# An antibody Fv against Immunity protein 10

The target was Immunity protein 10 from Alloalcanivorax, or possibly one domain of it.

Target sequence: MNATRVTFHARSVVLDHPEGFCYLLGFADDPENPERYLVLQRDFEALEAVEEAPGYYLEWCDPEHGGWGGVDTVTQTADALTLTFEAAVGEMLGLRCLTITFDAGGVDDATLSARLERMFRDCGVRLSLL

Starting Fv, with the heavy (H:) and light (L:) chains each numbered sequentially: VH: EVQLVESGGGLVKPGGSLKLSCAASGFTIFLFNMSWVRQSPEKRLEWVAEVGRFKNDKYYPDTLTGRFTISRDNAKNTLYLEMTSLRSEDTAMYYCASSVLGIDYWGQGTLVTVSA VL: DIVMTQSPSSLAVSVGEKVTMSCRSSQSLFKEKLNIYFLAWFQQKPGQSPKMLIYWASRRFSGVPDRFTGSGSGTDFTLTISSVQAEDLAVYYCKQSYDGYTFGGGTKLEIK

Computed backbone of the complex, before any changes:
Amino acid sequence: MNATRVTFHARSVVLDHPEGFCYLLGFADDPENPERYLVLQRDFEALEAVEEAPGYYLEWCDPEHGGWGGVDTVTQTADALTLTFEAAVGEMLGLRCLTITFDAGGVDDATLSARLERMFRDCGVRLSLL
Amino acid sequence: EVQLVESGGGLVKPGGSLKLSCAASGFTIFLFNMSWVRQSPEKRLEWVAEVGRFKNDKYYPDTLTGRFTISRDNAKNTLYLEMTSLRSEDTAMYYCASSVLGIDYWGQGTLVTVSA
Amino acid sequence: DIVMTQSPSSLAVSVGEKVTMSCRSSQSLFKEKLNIYFLAWFQQKPGQSPKMLIYWASRRFSGVPDRFTGSGSGTDFTLTISSVQAEDLAVYYCKQSYDGYTFGGGTKLEIK
Repeated sequence: MNATRVTFHARSVVLDHPEGFCYLLGFADDPENPERYLVLQRDFEALEAVEEAPGYYLEWCDPEHGGWGGVDTVTQTADALTLTFEAAVGEMLGLRCLTITFDAGGVDDATLSARLERMFRDCGVRLSLL
Repeated sequence: EVQLVESGGGLVKPGGSLKLSCAASGFTIFLFNMSWVRQSPEKRLEWVAEVGRFKNDKYYPDTLTGRFTISRDNAKNTLYLEMTSLRSEDTAMYYCASSVLGIDYWGQGTLVTVSA
Repeated sequence: DIVMTQSPSSLAVSVGEKVTMSCRSSQSLFKEKLNIYFLAWFQQKPGQSPKMLIYWASRRFSGVPDRFTGSGSGTDFTLTISSVQAEDLAVYYCKQSYDGYTFGGGTKLEIK
């Protein structure tokens, strides 16, 4: 198993919740031609409150690596975000630990913290947020 | 408010060319699959192009390959469709759409009429 | 290409009646890795663009009334309107997004 620790600098950070779509968090090294990216997505099922929610979708660098859940911990620090993964998902992704860095002041800490809490609510993810 | 606004349609003669635009607001197109779908006068819906969020891969149905080109400008939050060698059967309302995991939002459309 | 077949092509009902329409695909729309049926239903009212009603075969899109129910699996899917309202006058399309996109021919709903 060749799981690694990866750090990349995000030149694009997307914190979107388009009406009628979903909650979306996107981090990419290059917004025009990304080599490294993480996408987290959660539909608006909480607003419907009718059916079992599928949780959050996670995609690292490749749609073939997309799937439901798999994050173990999330730690937010000033200008950085670090994720660890459950063993099976980490093995599939080849990724033990992911650190995403941002330009100083490039992401509002309170906004990102609120979006992470909403993304991972009731999904068993251990959060250490600002 | 989420909006996709198509423009650039019009009347064109067979063999001609058009470039359609789709301006997005209220969300960032970068991390969405973006597509063009057309609706014929007979109300038949047909997918004509898609650009994926990962590596900007572009996809077309076999019958349209070589005549239509999809592209996007993430800085302008705008999607494009360049159409060449237009034929009368290309007459349709052209819709811009964004999609993630099969969940779609569509614009209002722009009409293309190909007539002698 | 995946062929999508809708039936009936049209129907007319009175307000308050139940409507059922079907959509059949030429192959399964289930992606096992994601546990999703890539089948959606759209409503197109006169003079409007198509709008999503149902995604993943059975999930209602935000704001869609609960009288609209999607069901089915594999290759056979159904849209049900439990008590038709006057504003439901529209053409209803199914769409697969399993491999590319293809659409059914539509079911036109008219109000008597």

All structures and binding outcomes here were computed, with no affinity measurements behind them.

## CDR-H3 and the adjacent light chain

The first candidate carried H:I103R in CDR-H3. Computationally, it bound far more favorably than the starting design. H:Ile103 had only grazed the target's Phe21 and Gln41. The arginine packed against Phe21, hydrogen-bonded to its backbone and formed a salt bridge with the target's Asp43.

Arginine can lay its long stem against an aromatic ring while its charged tip reaches a carboxylate. That plausibly suited this site, although the candidate could not show which contact, if any, was essential. Distant contacts shifted too: H:Lys55 engaged the target's Tyr37 and the backbone of Cys61, while H:Leu31 left the target's Gly26. This design became the running best.

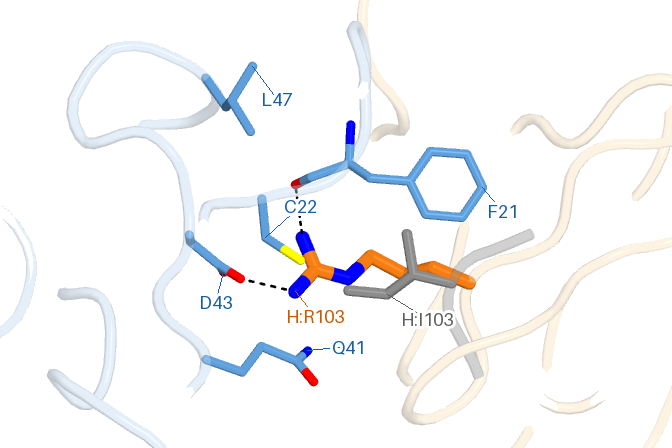
H:I103R is shown with the old side chain in gray, the new one in orange and the target's residues, including Phe21, Gln41 and Asp43, in blue. Here and below, any dashes link polar atoms that lie close in one sampled model; the text goes by what most predictions agree on, which may be fewer bonds.

With L:Y55R, in the framework just before CDR-L2, the binder was predicted to rank far below the running best. L:Tyr55 had hydrogen-bonded to the target's Asp43 in the starting design, but only brushed it once H:Arg103 was present. The variant could not be placed reliably on the target, so there were no new contacts to read. One possibility was that the tyrosine ring supported the surrounding loops. The tyrosine was kept.

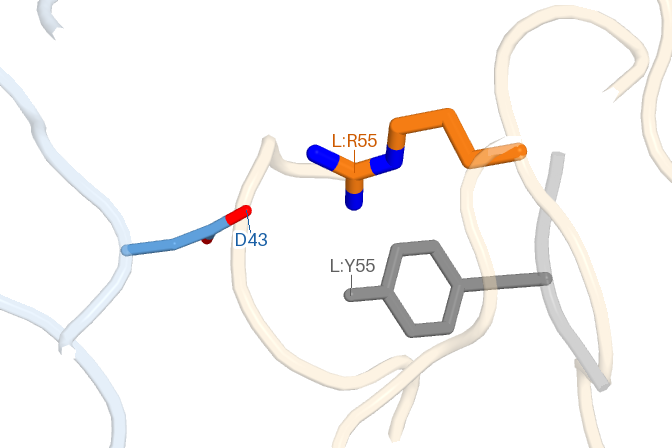
L:Y55R is shown beside the target's Asp43.

Versus the running best, the H:S98L variant in CDR-H3 was expected to be the weaker binder. H:Ser98 had scarcely reached the target's Phe21, whereas leucine packed against it, and H:Leu101 picked up the target's Trp68. However, H:Phe32 lost its own contact with Phe21, H:Thr28 left the target's Val14, and L:Leu34 left the target's Tyr57. The larger side chain seemed to have gained its contact by displacing others, and the serine stayed.

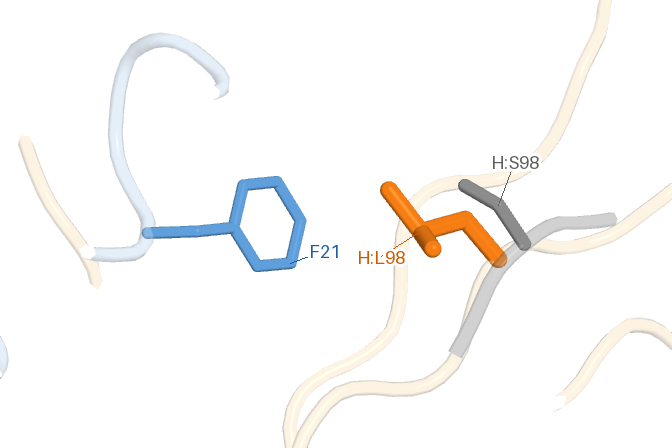
H:S98L is shown with the target's Phe21.

## CDR-H2 and CDR-L2

Once H:F54M was introduced in CDR-H2, the predicted interaction with the target strengthened. H:Phe54 had rested on the target's Ala28, Tyr37 and Val39, all in β-strands. Methionine kept Tyr37 and Val39 but gave up Ala28, and elsewhere H:Leu101 gained packing against the target's Trp68. The surface may have accommodated a smaller nonpolar side chain more comfortably than a broad, rigid ring. H:Met54 joined H:Arg103 in the running best.

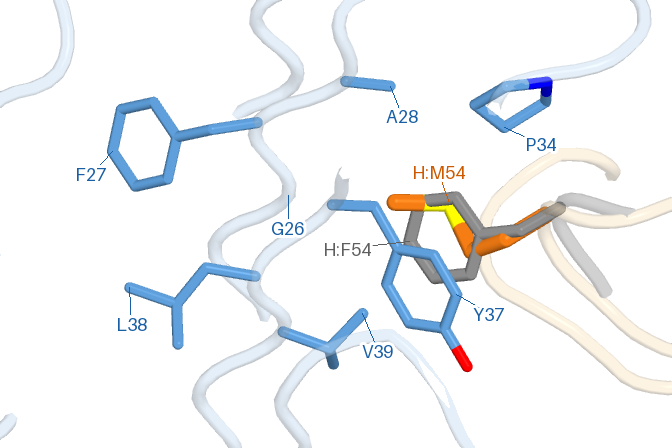
H:F54M is shown against the target's strands, including Ala28, Tyr37 and Val39.

Set against the running best, the L:S62N variant in CDR-L2 was predicted to bind about the same. Serine and asparagine both lay against Gly20 in a target loop, and the amide found no new hydrogen bond. Either small polar side chain apparently served, and the substitution was not adopted.

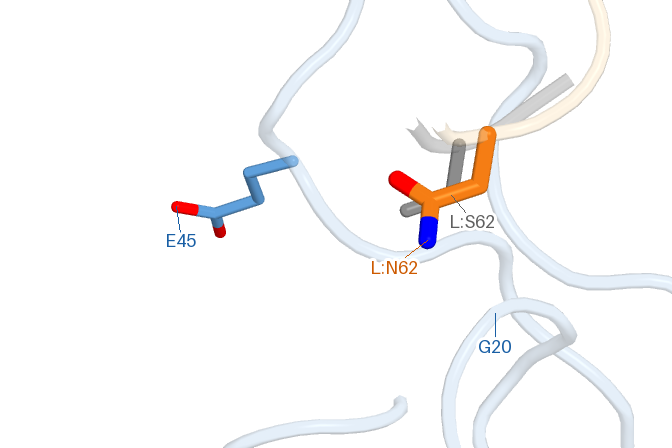
L:S62N is shown with the target's Gly20 and Glu45.

Binding was next modelled for H:R53V in CDR-H2, which hurt it badly. H:Arg53 had made a hydrogen bond to the target's Gln41 and a salt bridge with Glu59, on the target's strands. Valine made only glancing contact with Tyr37 and Glu59.

A short hydrocarbon side chain can neither donate a hydrogen bond nor balance a carboxylate, which probably accounted for the loss. New contacts from H:Met54 to the target's Ala28 and from L:Lys33 to the backbone of its Gly66 did not compensate. The arginine remained.

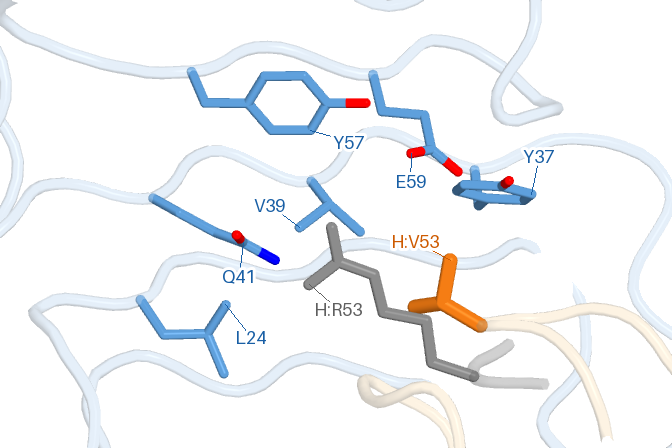
H:R53V is shown with the target's Tyr37, Gln41 and Glu59.

In the computation, the binder carrying L:R60Y in CDR-L2 bound comparably to the running best. Neither arginine nor tyrosine made a lasting contact with the target, which fitted the indifference to so different a side chain. In CDR-H3, H:Arg103 gained a hydrogen bond to the backbone of the target's Gly20, while H:Val100 lost Phe21. The running best was unchanged.

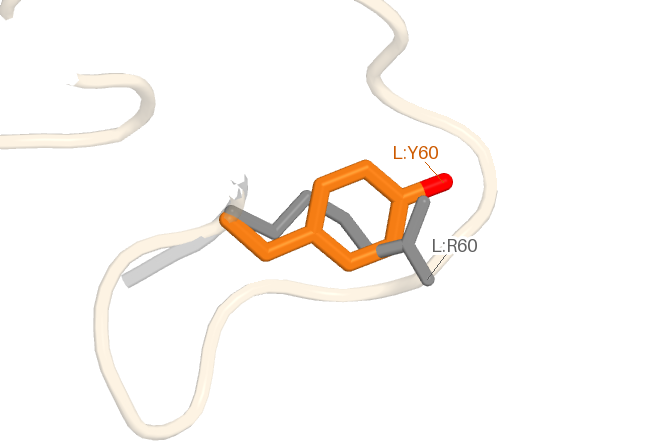
L:R60Y is shown with no target residue near enough to draw.

With H:R53G, the binder was expected to rank far below the running best. Glycine removed the side chain that had reached the target's Gln41 and Glu59, and no dependable binding pose emerged. Added backbone flexibility may have contributed, but valine had also fared badly here. The simplest inference from both was that the site needed arginine's reach and polar tip, so H:Arg53 was retained.

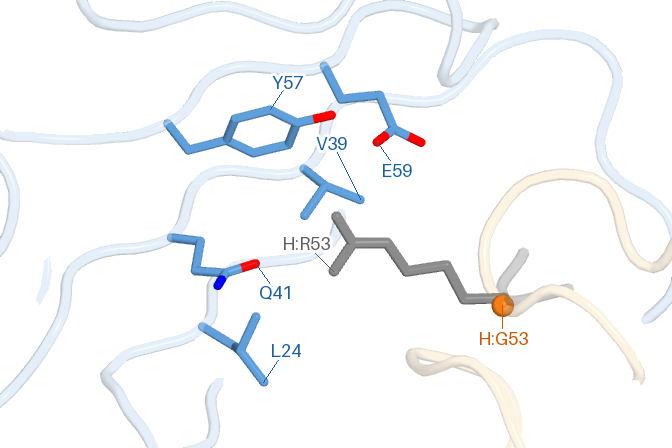
H:R53G is laid onto the earlier design's pose, with the target's Gln41 and Glu59 among the residues drawn.

## CDR-H1 and CDR-H2

Compared with the running best, the H:F30V variant in CDR-H1 was predicted to bind more weakly. H:Phe30 had covered the target's Ala28 and the loop prolines Pro31 and Pro34. Valine kept Pro31 and touched Val14, but lost Ala28 and Pro34.

Its neighbors rearranged as well. H:Leu31 moved from the target's Val14 and Leu24 to Gly26, Ala28 and Tyr37, and H:Thr28 lost a hydrogen bond to the target's Asp16. A short, β-branched residue may have shifted the loop out of its preferred seat. The substitution was dropped.

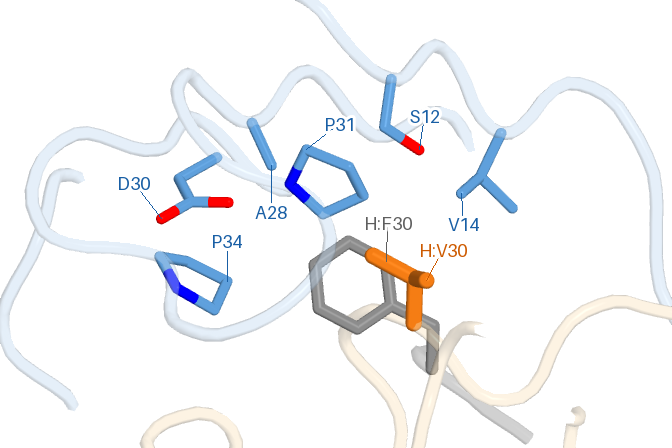
H:F30V is shown with the target's Val14, Ala28, Pro31 and Pro34.

After H:G26K was introduced in CDR-H1, the modelled interaction persisted essentially unaltered. Lysine, like glycine, only skimmed the target's Asp16 and Pro18, and it formed no salt bridge with the aspartate. Elsewhere, H:Met54 touched the target's Ala28, and H:Asp73 came close to the like-charged Glu32 of the target. Placing a positive charge near an acidic residue had not been enough, and the glycine stayed.

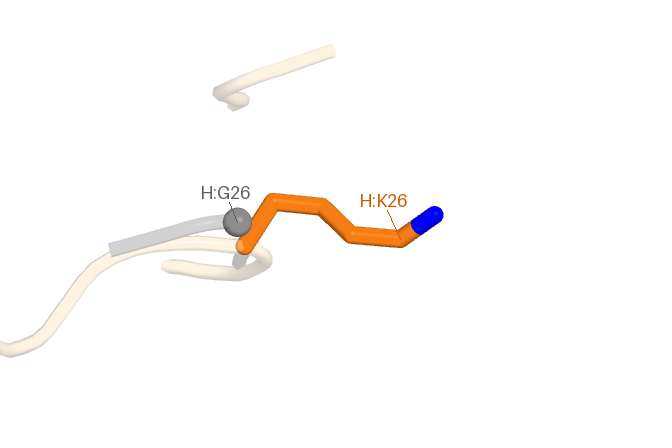
H:G26K is shown without target residues, as none lay close enough.

The H:M54V variant and the running best were then predicted to bind about equally. Methionine had packed on the target's Tyr37 and Val39, and valine kept Tyr37 while exchanging Val39 for Pro34. H:Leu31 gained the target's Gly26, whereas H:Phe30 and H:Asn74 lost their contacts with its Pro31. Two differently shaped aliphatic residues thus worked here, consistent with a preference for something nonpolar and smaller than phenylalanine. Methionine was carried forward.

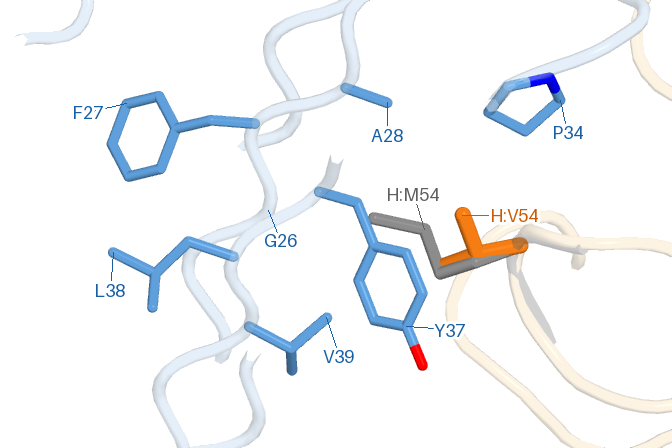
H:M54V is shown with the target's Pro34, Tyr37 and Val39.

## Around the target's Phe21 and Asp43

Binding was computed for H:R103P, which neither helped nor hurt appreciably. Proline preserved the packing against the target's Phe21 but could not make the salt bridge with Asp43. Nearby, H:Val100 moved from the target's Phe21 to Leu24, and H:Leu101 exchanged its packing on the target's Gln41 for a backbone hydrogen bond to that residue.

The salt bridge was therefore not indispensable in the model. Proline restricts the backbone, and it may have compensated by holding CDR-H3 in a useful shape. The running best kept arginine.

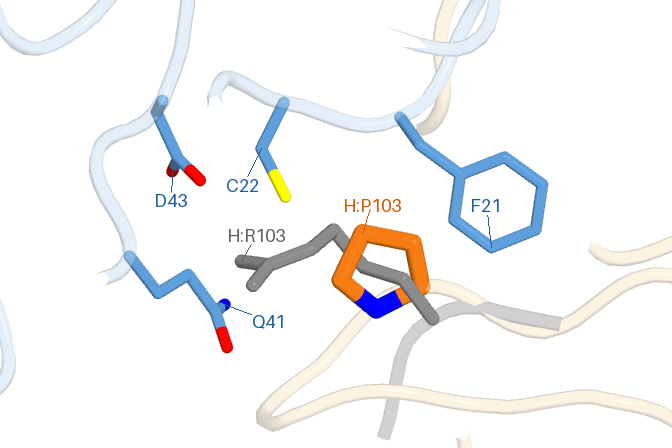
H:R103P is shown with the target's Phe21, Gln41 and Asp43.

Computationally, the binder carrying L:Y55L bound much less favorably than the running best. Tyrosine's slight touch on the target's Asp43 gave way to no persistent contact at all. H:Val100 also lost the target's Phe21, L:Ser62 lost its Gly20, and H:Asp73 approached its Glu32.

So faint a direct contact could hardly explain so large a drop. Since both a charged and an aliphatic replacement had done poorly, L:Tyr55 more likely had a structural role, perhaps positioning CDR-H3 and CDR-L2. It was kept.

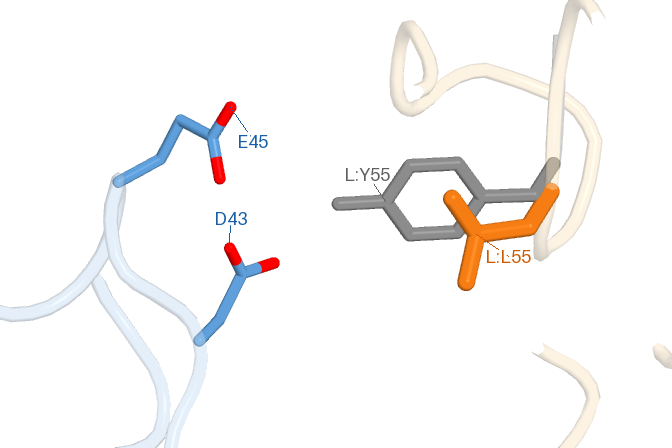
L:Y55L is shown with the target's Asp43 and Glu45.

With H:R103L, the binder fell far below the running best in the predictions. Arginine had packed on the target's Phe21 and paired with Asp43, while the leucine variant yielded no trustworthy pose. Loss of charge alone could not be the explanation, because proline had been tolerated. Leucine, like the original isoleucine, offered neither arginine's polar contacts nor proline's backbone constraint, which suggested that the position needed one or the other. H:Arg103 stayed.

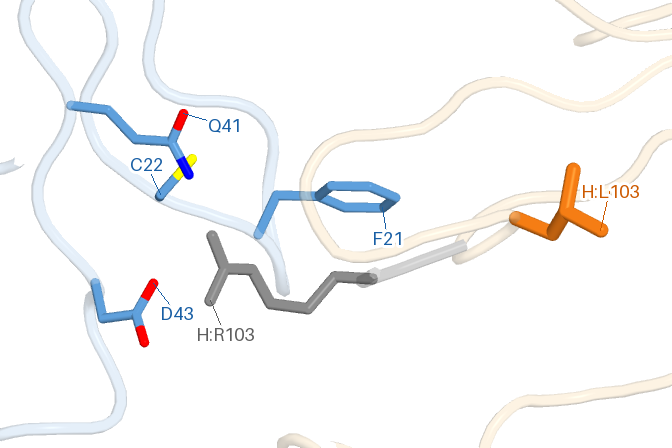
H:R103L is laid onto the earlier design's pose, near the target's Phe21 and Asp43.

## CDR-H1 and CDR-L1

Versus the running best, the H:F30M variant was predicted to be the stronger binder. Where phenylalanine had touched the target's Ala28, Pro31 and Pro34, methionine packed only on Pro31. However, H:Asn56 in CDR-H2 gained hydrogen bonds to the target's Asn33 and the backbone of Glu32, although H:Asp73 also drew near that glutamate's negative charge.

The side chain's own packing did not explain the improvement. Methionine, long and flexible, may have let the target's loop settle against CDR-H2 without the CDR-H1 rearrangement seen with valine. This candidate became the running best.

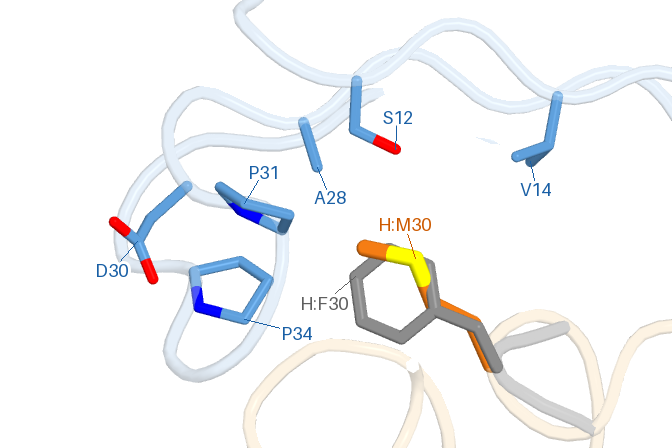
H:F30M is shown with the target's Ala28, Pro31 and Pro34.

Once H:G26A was introduced, the predicted interaction remained much as before. Glycine had lain at the very edge of the target's Asp16 and Pro18, and alanine just brushed Pro18. The loss of L:Phe61's contact with the target's Gly20 had no evident cost. As with lysine, this peripheral position seemed to accept a side chain without profiting from it, and glycine was retained.

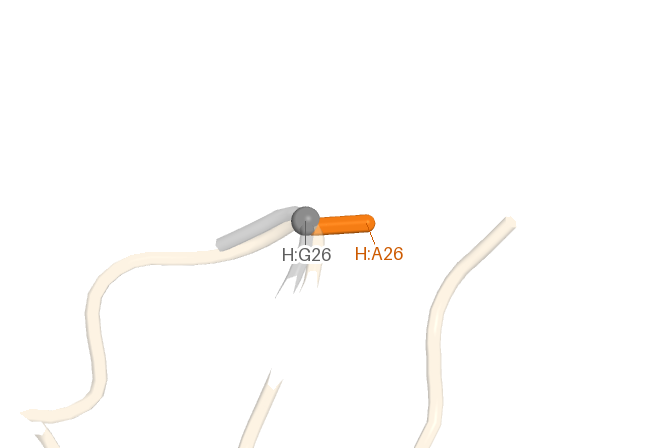
H:G26A is shown with no target residue within drawing range.

For L:F38W in CDR-L1, the prediction was that the variant and the running best bound alike. Neither aromatic side chain settled against the target, so the larger ring added no lasting contact. Elsewhere, H:Val2 moved from the target's Pro18 to Phe21, H:Asn56 lost its hydrogen bond to the target's Asn33, and L:Phe61 left its Gly20. These shifts had no clear net effect, and the substitution was not kept.

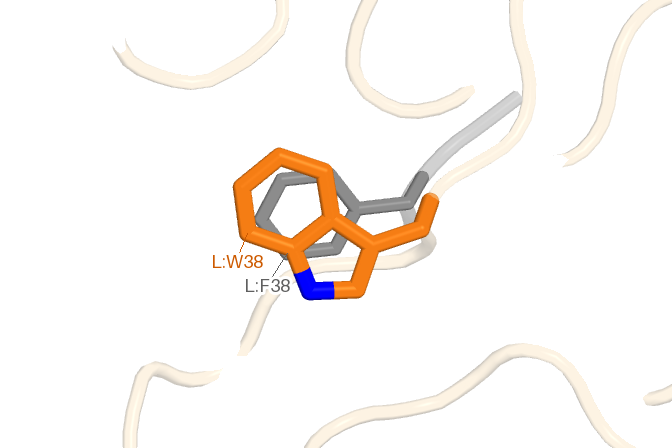
L:F38W is shown alone, with no target residue close enough to include.

## The interface as a whole

The best design overall combined H:I103R, H:F54M and H:F30M. It was predicted to bind far better than the starting design, and its interface was modelled with confidence.

Final sequence: VH: EVQLVESGGGLVKPGGSLKLSCAASGFTIMLFNMSWVRQSPEKRLEWVAEVGRMKNDKYYPDTLTGRFTISRDNAKNTLYLEMTSLRSEDTAMYYCASSVLGRDYWGQGTLVTVSA VL: DIVMTQSPSSLAVSVGEKVTMSCRSSQSLFKEKLNIYFLAWFQQKPGQSPKMLIYWASRRFSGVPDRFTGSGSGTDFTLTISSVQAEDLAVYYCKQSYDGYTFGGGTKLEIK

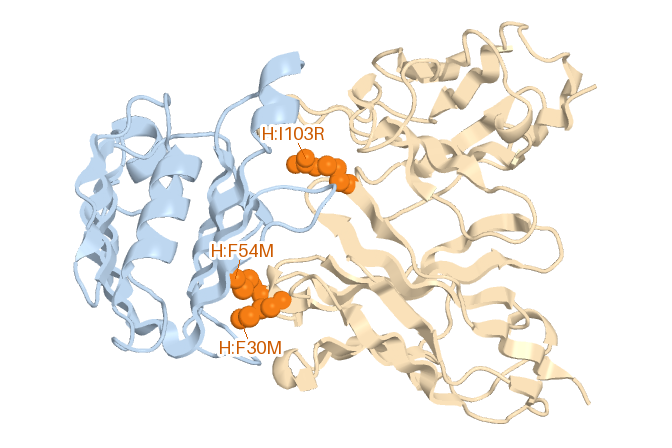
The final complex is shown with the target in pale blue, the binder in pale orange and the side chains that differ from the start as orange spheres.

The predictions favored arginine at H:53, reaching the target's Gln41 and Glu59, and arginine at H:103, lying against its Phe21 and pairing with Asp43. Proline was a comparable alternative at H:103. They also favored tyrosine at L:55, despite its slight direct contact. On the nonpolar surfaces, they preferred methionine or valine at H:54 against the target's Tyr37, and methionine at H:30 against its Pro31.

Other contacts supported the modelled interface but were not tested by substitution. H:Leu31 and H:Phe32 covered the target's Leu24, while H:Leu101, L:Leu34 and L:Trp56 gathered around its Tyr57 and Trp68. L:Arg59 also paired with the target's Asp43.

The predictions argued against valine or glycine at H:53, leucine or isoleucine at H:103, arginine or leucine at L:55, valine at H:30 and leucine's added bulk at H:98. The substitutions tried at H:26, L:38, L:60 and L:62 made little predicted difference. Overall, the models favored well-placed positive charges at the target's Glu59 and Asp43, together with nonpolar side chains that fitted without displacing their neighbors.